Nanobody recognition of a PadR-like transcriptional regulator

A phenylalanine in a loop was the most distinctive residue of this site, with both framework and CDR side chains of the starting nanobody gathered around its ring. The target was a transcriptional regulator of the PadR-like family from Pseudomonadota, or possibly one domain of it.

Target sequence: MSKPILTNRGEFIDALAALSRGNVIVRLDDGSDACVLDGVRLMWSFPSLISYGLIAEFNNVEGFSGARYYRLTAAGHQFAHRALAAWRARPLLERLAIRLFG

Starting nanobody: DVQLVESGGGLVQPGGSLRLSCAASGFTISDYNMGWFRQAPGKEREFIGAIFAGGGYTYYAVSEKGRFTISRDNSKNTLYLQMNSLRPEDTAVYYCAAIPRGGNTPLSRSSFAYWGQGTLVTVSS

In silico complex, binder last:
Amino acid sequence: MSKPILTNRGEFIDALAALSRGNVIVRLDDGSDACVLDGVRLMWSFPSLISYGLIAEFNNVEGFSGARYYRLTAAGHQFAHRALAAWRARPLLERLAIRLFG
Amino acid sequence: DVQLVESGGGLVQPGGSLRLSCAASGFTISDYNMGWFRQAPGKEREFIGAIFAGGGYTYYAVSEKGRFTISRDNSKNTLYLQMNSLRPEDTAVYYCAAIPRGGNTPLSRSSFAYWGQGTLVTVSS
């Protein structure tokens, strides 16, 4: 399923980078069902990350009641490594254009 | 060297509004997850809400959503709690809190290691 990734490649690659650094996604139960990563709400990437098996929920026993926490799976770590390397190999102007136009 | 100092508490009538401040020193508040708690007499400390490090997305306990707003002013290194439509049951000592530097730690109550002294809010007619 490549279409959800292509909806916003910039957010997706930034999410993989943040997850690779050890950040986790917090899915809030405040009525918005927002997914927050590194202090920023994810607008598009959460469905793709889940559906491709790149993240999975884990039990954060010290977490807030009702909040759900997600981190990279083993497959997610492998994918993120390759995806980030491929991203960095792109020309700077191409990377900027992708962020501006999708 | 880390210090959190709350201010802005006081006596307010039901239906009123109050803005609490939490001045931070010894660290940059935008690098840390910050939270507000309160403790009413005879009750356990209650989570109100938090603001995430980095992008600053805010999260609120369901019971407090809609009346309270958390914000920060990075130029003053200060965290705020705006409280509206206050009720007598909001009477409590209000505390701000922070997760220590270096935490990519998930947002959790036990992760808040630094606490202010508290500021008293009394809501009474």
């Amino acid at each position: 399923m490549s279409k959800p990734i292509l909806t916003n490649r910039g957010e997706f690659i930034d999410a993989l980078a943040a997850l690779s650094r050890g950040n986790v996604i917090v899915r809030l139960d405040d009525g918005s069902d927002a997914c927050v990563l590194d202090g920023v709400r994810l607008m598009w990437s959460f469905p793709s990350l889940i559906s491709y098996g790149l993240i999975a929920e884990f039990n954060n026993v010290e977490g807030f009641s009702g909040a759900r926490y997600y981190r990279l799976t083993a497959a997610g770590h492998q994918f993120a490594h390759r995806a980030l390397a491929a991203w960095r190999a792109r020309p700077l102007l191409e990377r900027l254009a992708i962020r501006l136009f999708g | 060297d880390v210090q959190l100092v709350e201010s802005g508490g006081g006596l307010v009538q039901p239906g009123g509004s109050l803005r609490l401040s939490c001045a931070a020193s010894g660290f940059t508040i935008s690098d840390y997850n910050m939270g507000w708690f309160r403790q009413a007499p005879g009750k356990e400390r209650e989570f109100i809400g938090a603001i995430f490090a980095g992008g600053g997305y805010t999260y609120y306990a369901v019971s407090e959503k809609g009346r309270f707003t958390i914000s920060r002013d990075n130029s003053k290194n200060t965290l705020y709690l705006q409280m509206n439509s206050l009720r007598p049951e909001d009477t409590a000592v209000y505390y701000c809190a922070a997760i220590p530097r270096g935490g990519n730690t998930p947002l959790s109550r036990s992760s808040f290691a630094y606490w202010g002294q508290g500021t008293l809010v009394t809501v009474s007619s």

Every structure here was computed, and every verdict on binding came from a prediction of the interface, not a measurement. Residues are numbered sequentially along each chain, without an antibody numbering scheme, and all substitutions were in the binder.

At the start, that phenylalanine, target F64, lay against binder F47, Y59, L107, R109 and F112. The binder's CDR2 covered a hydrophobic patch formed by target V26, L28, A34 and V36 and made backbone hydrogen bonds with target G39. CDR3 also reached target G22, N60, E62, G63 and Y69.

1. F52K, G54Y and Y57K, made together in CDR2, were predicted to bind worse than the starting design. Binder F52 had rested on target V26, V36 and G39, and Y57 on target L28, A34, V36 and R41, while G54 only grazed target D38. The variant could not be placed reliably. Charged lysines were probably poor replacements for rings covering a largely hydrophobic surface.

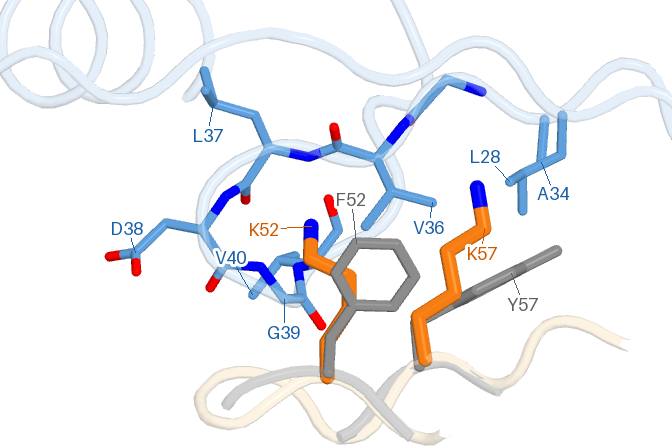
Y57K and F52K laid onto the earlier pose near target L28, A34, V36 and G39, with old side chains gray, new ones orange and target residues blue. Dashes in these pictures mark polar contacts in a single prediction; some don't hold up in repeat predictions, and the text doesn't count them.

2. Combining F52I in CDR2 with P106G and S108I in CDR3 also worsened predicted binding. Besides the F52 ring, it removed a proline that lay against target N60 and Y69 and a serine that hydrogen-bonded to the backbone of target E62. No dependable pose emerged, and the effects could not be separated.

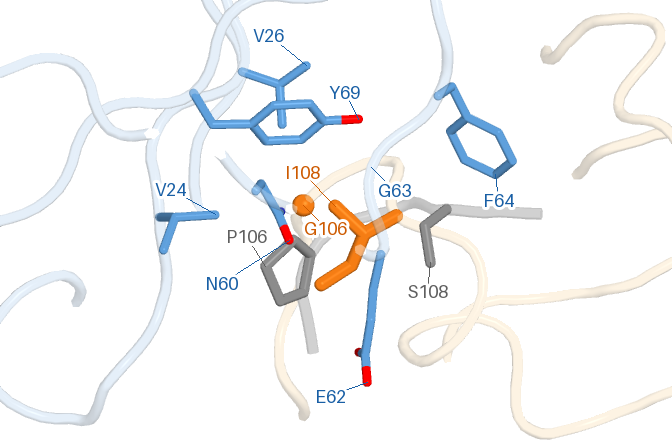
S108I and P106G beside target N60, E62, G63 and Y69.

3. A variant carrying Y59E, S108V and F112V was predicted to bind worse. Binder Y59, in CDR2, had touched target L28, D30 and F64, and F112, in CDR3, had also met F64. Losing both rings along with the S108 hydroxyl may have stripped away too much packing and hydrogen bonding, although the new arrangement was uncertain.

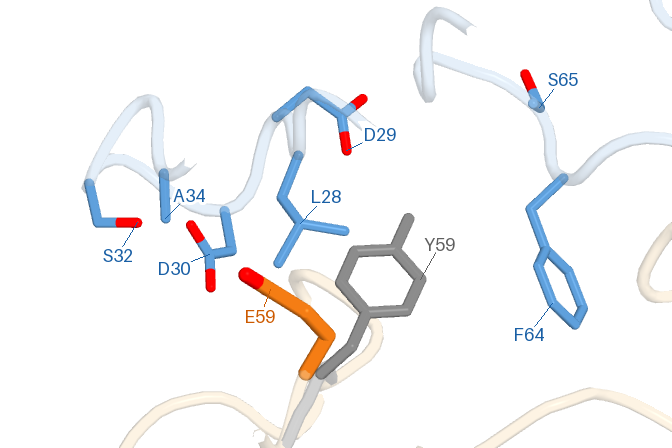
Y59E laid onto the earlier pose, near target L28, D30 and F64.

4. F52L alone was predicted to bind worse, and left no trustworthy pose. Leucine preserved the hydrophobic character of the position, so the surface at target V26, V36 and G39 seemed to need something more, perhaps the breadth and flat face of phenylalanine.

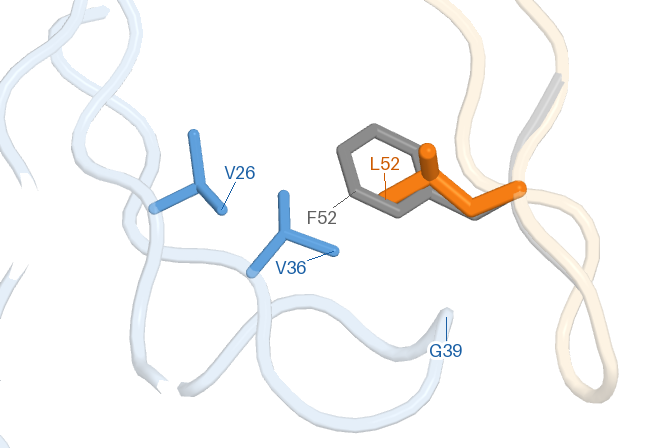
F52L laid onto the earlier pose, beside target V26, V36 and G39.

5. The CDR3 substitutions L107N, R109D and F112M left predicted binding about the same and were not kept. These positions all lost contact with target F64, and the backbone bond from 107 to target Y69 disappeared. The binder shifted, however, bringing its N33, A50 and F52 against F64, which may have compensated.

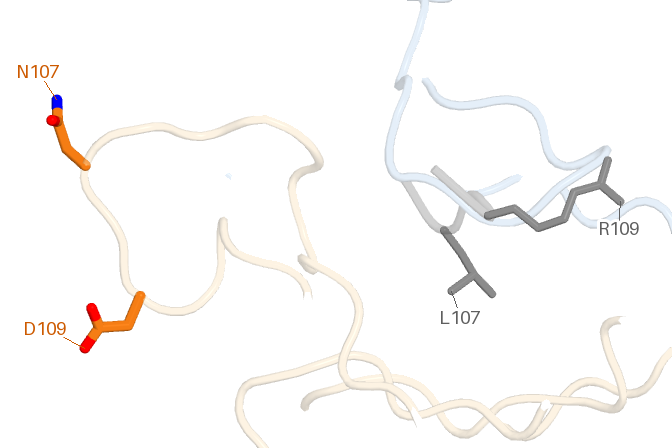
L107N and R109D, with the old binder laid onto the new pose and no target residue near enough to draw.

6. With F52I on its own, the nanobody was predicted to bind worse. No reliable pose showed whether isoleucine could take over the ring's contacts with target V26, V36 and G39. Like leucine, it was probably the wrong shape, and this substitution could have sufficed for the result of trial 2.

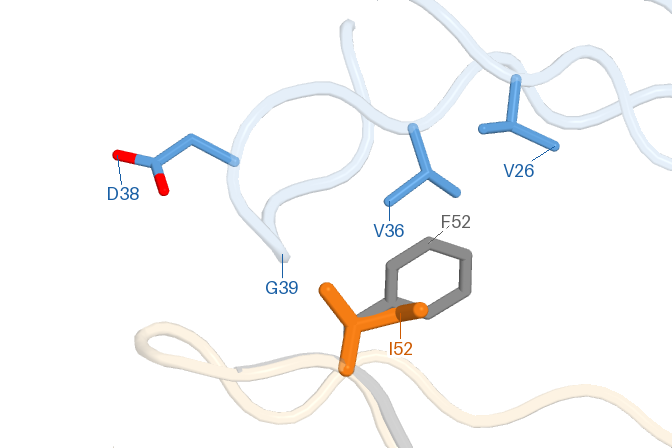
F52I laid onto the earlier pose, near target V26, V36, D38 and G39.

7. Y57I, S108D and S110Y together made no appreciable difference to predicted binding, and the starting design was retained. Binder I57 kept only the contact with target R41, and G56 lost its backbone bond to target G39. Meanwhile D108 hydrogen-bonded to target N60, Y110 lay against target E62 in place of a hydrogen bond, and binder F37 reached target F64. Gains and losses apparently balanced.

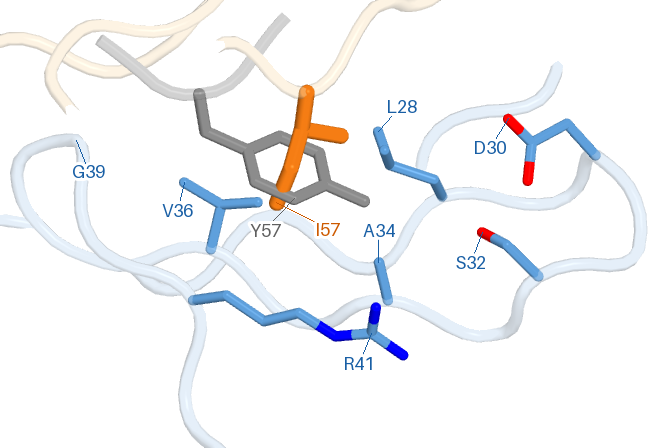
Y57I among target L28, A34, V36 and R41.

8. Predicted binding was worse with A53Q, G56Y and S110K, and the pose was unresolved. Binder A53 had brushed target D38 and G39, G56 had bonded to the G39 backbone, and S110 to target E62. Larger side chains may have crowded the close approach of CDR2, though none was tested alone.

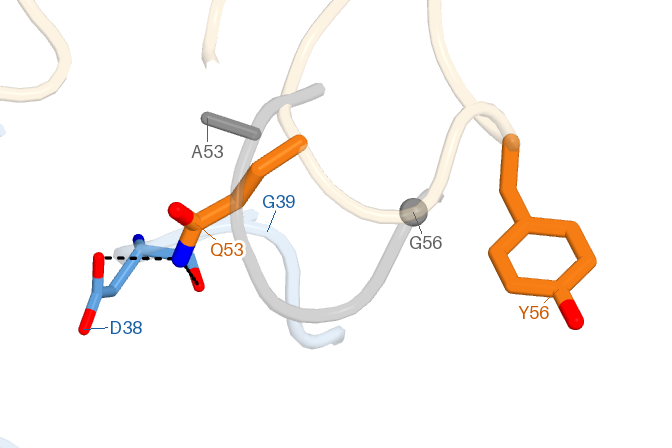
A53Q and G56Y beside target D38 and G39.

9. G56D, S108K and F112M gave another variant predicted to bind worse. The original residues had engaged target G39, E62 and F64, respectively, but their replacements could not be located with confidence. F112M had been tolerated in the combination of trial 5, which tentatively pointed to the changes at 56 or 108.

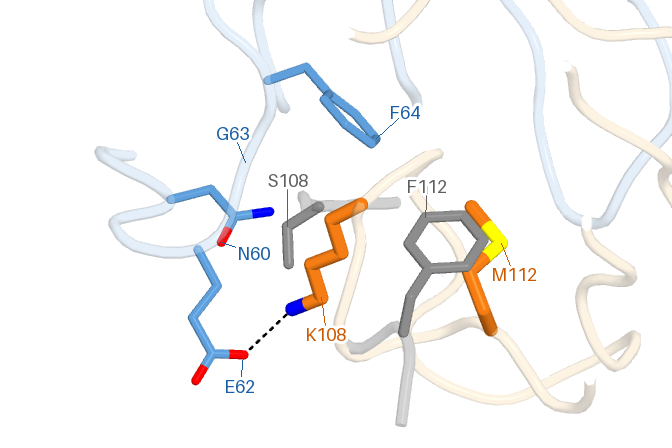
S108K and F112M near target N60, E62, G63 and F64.

10. N33T in CDR1, with T105S and P106Q in CDR3, was predicted to bind far better and became the best design so far. Binder T105 had lacked a stable partner, whereas S105 hydrogen-bonded to target N23 and D38. Q106 lay against target V24 and hydrogen-bonded to target N60, as a proline side chain cannot, while T33 only skimmed target G39. In CDR2, the backbone bonding to G39 passed from G56 and Y57 to A53, and Y57 gained a bond to target D30. The new polar network plausibly explained the gain, but the credit belonged to the set.

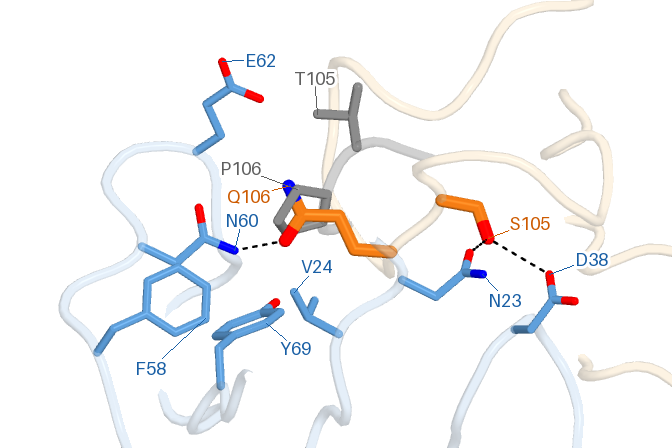
P106Q and T105S with target N23, V24, D38 and N60.

11. R109F, made on this new background, was predicted to bind about equally well and was not carried forward. Both side chains lay against target F64, suggesting that the long arginine already supplied what packing a ring could offer there.

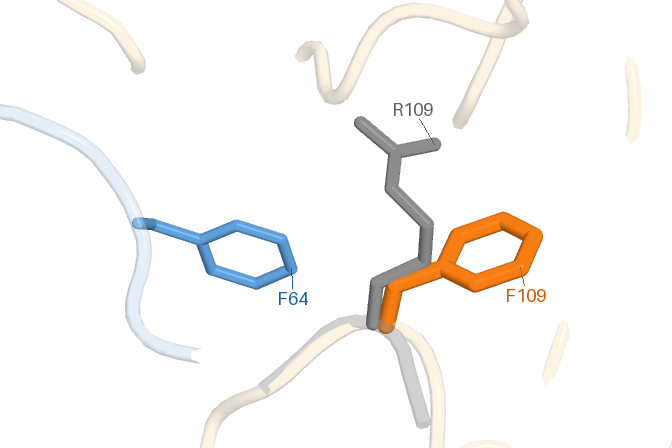
R109F beside target F64.

12. G103R was predicted to bind better and was kept. The CDR3 glycine had made a backbone hydrogen bond to target N23, and the arginine instead lay along target R21. Nearby, binder G102 gained backbone bonds to target R21 and N23, and binder R101 met target D38. Since two arginines offer no charge attraction, the benefit probably came from packing and a better-seated loop.

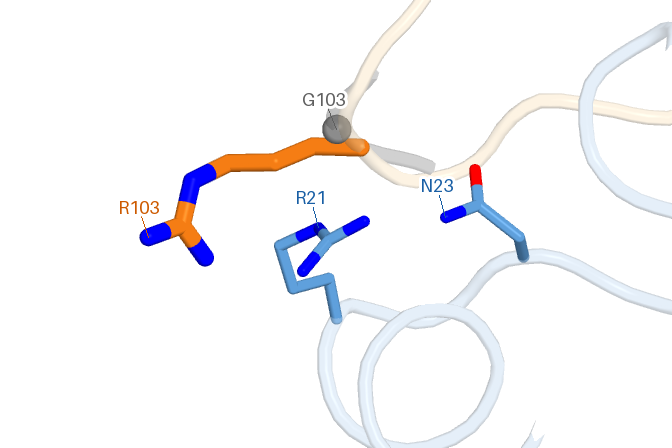
G103R with target R21 and N23.

13. Adding S105T, S108T and S110R in CDR3 gave better predicted binding, and this became the best design so far. Binder R110 replaced a hydrogen bond to target E62 with packing and a salt bridge, while T108 stayed against the same glutamate. T105 kept the serine's bonds to target N23, V24 and D38 and added a side-chain bond to N23. Charge pairing was a plausible cause, though not isolated. The return of threonine at 105 also suggested that serine had not been essential in trial 10.

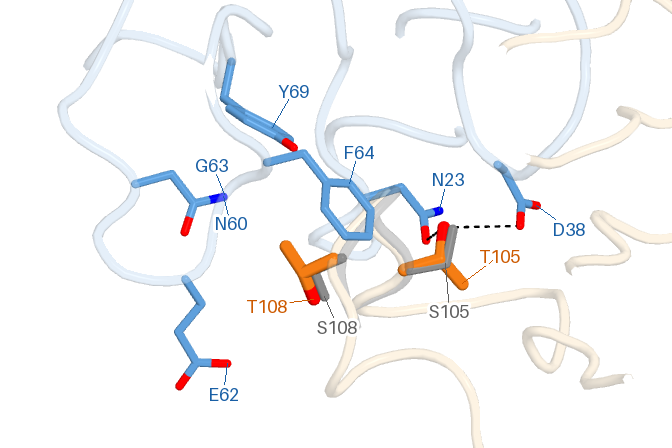
S105T and S108T near target N23, D38, N60 and E62.

14. F52V, Y59T and R103P were together predicted to bind far worse than the best design so far. Binder V52 lost target V36, T59 lost target L28, D29 and D30, and both now met target F64. Hydrogen bonds from binder A53 to target G39 and from Y57 to target D30 and S32 also vanished. P103 still touched target R21, so a displaced CDR2 seemed the likelier cause.

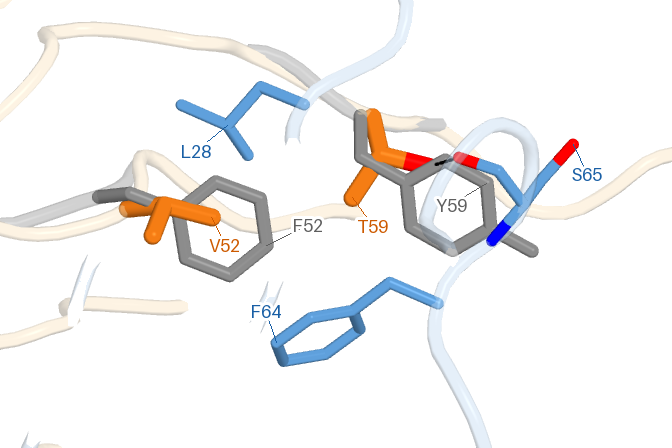
Y59T and F52V near target L28, F64 and S65, with the old binder laid onto the new pose.

15. Far worse predicted binding also followed Y57I, L107I and R109L. The CDR3 replacements preserved their contacts, but I57 held only target R41, giving up packing on target L28, D30 and A34 and hydrogen bonds to D30 and S32. Y57I had been tolerated in trial 7, perhaps because the tyrosine did not make those side-chain bonds in the starting design, or because the accompanying substitutions compensated.

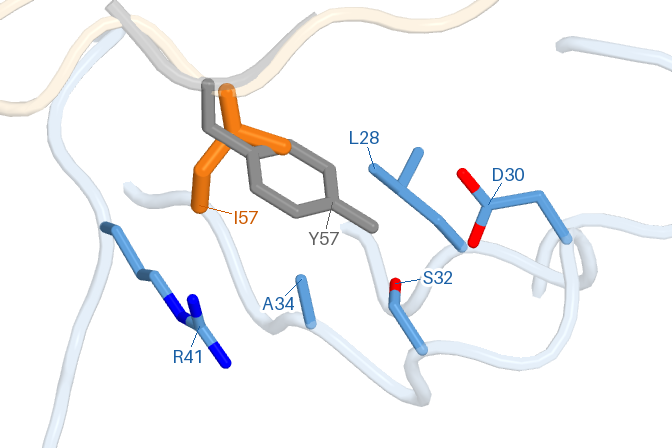
Y57I with target L28, D30, S32, A34 and R41.

16. The variant with F52M, Y57F and L107I was predicted to bind far worse, and its placement was uncertain. Methionine removed the ring lying on target L28 and V36, and phenylalanine lacked the hydroxyl suited to bonding with target D30 and S32. Since I107 had kept its contacts in trial 15, the CDR2 substitutions were the stronger suspects.

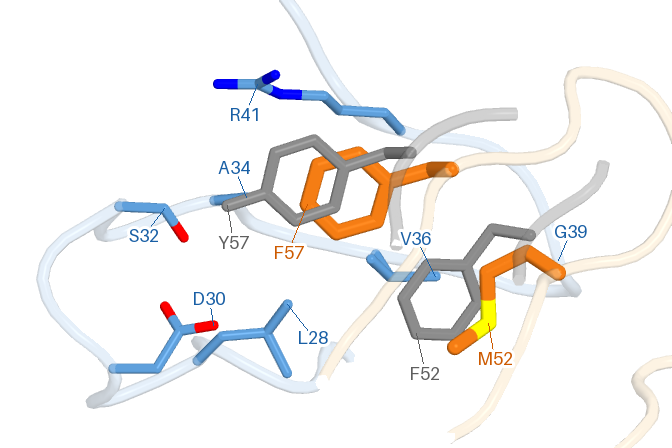
Y57F and F52M among target L28, D30, S32 and V36.

17. G102L by itself made predicted binding far worse, with no credible pose. The backbone of this CDR3 glycine had hydrogen-bonded to target R21, N23 and D38. So close an approach probably left little room for leucine.

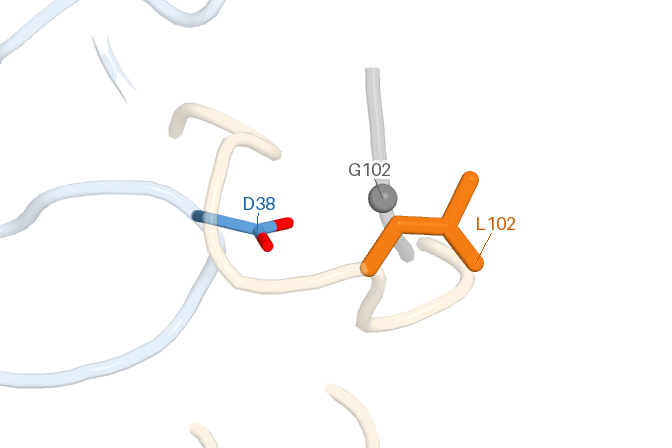
G102L laid onto the earlier pose, beside target D38.

18. G102S was likewise predicted to bind far worse. Serine made no lasting contact with the target, binder R101 lost its packing and its hydrogen bond to the backbone at target D38, and binder F52 left target L28. That so small a side chain was costly suggested a need for glycine itself, for either its size or its backbone freedom.

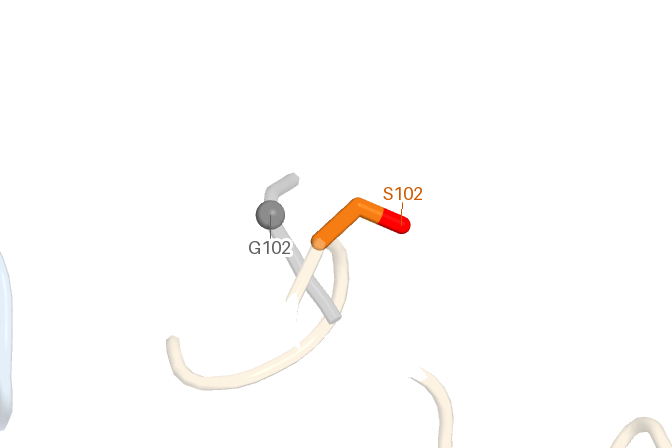
G102S, with the old binder laid onto the new pose and no target residue near enough to draw.

The best design overall was that of trial 13, predicted to bind far better than the start and modelled with a confident interface. It carried N33T, G103R, P106Q, S108T and S110R, with position 105 back at threonine.

Final nanobody: DVQLVESGGGLVQPGGSLRLSCAASGFTISDYTMGWFRQAPGKEREFIGAIFAGGGYTYYAVSEKGRFTISRDNSKNTLYLQMNSLRPEDTAVYYCAAIPRGRNTQLTRRSFAYWGQGTLVTVSS

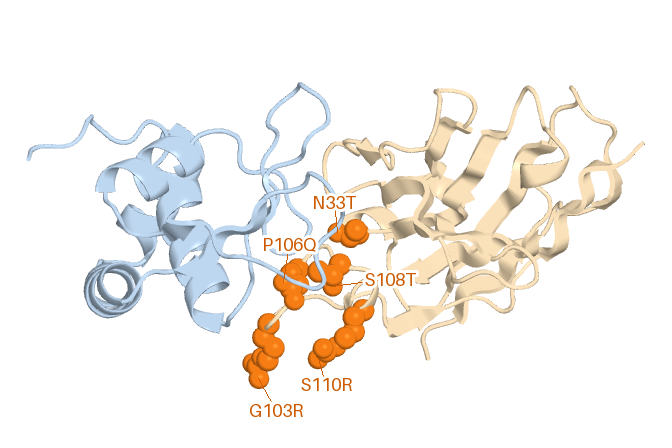
The whole final complex, with the target pale blue, the binder pale orange and side chains that differ from the start as orange spheres.

The predictions favored an aromatic CDR2 over the target's hydrophobic patch and its polar rim. This meant phenylalanine at binder 52 against target L28 and V36, and tyrosines at 57 and 59, which covered L28 while hydrogen-bonding to target D29, D30 and S32. The evidence was firmest at 52, where single substitutions were tested. A small residue at 53 accompanied backbone pairing with target G39.

In CDR3, they favored glycine at 102 for backbone bonding to target R21, N23 and D38, flanked by arginines at 101, paired with D38, and at 103, lying along R21. The preferred combinations also placed a small hydroxyl residue at 105, glutamine at 106 facing target N60, and arginine at 110 opposite target E62. Target F64 was covered by binder F47, L107 and R109 but accepted varied partners, and a ring at 109 brought no predicted gain. The changes to avoid were any side chain at 102, a non-aromatic residue at 52 and, less certainly, loss of either tyrosine or added bulk at 53 and 56.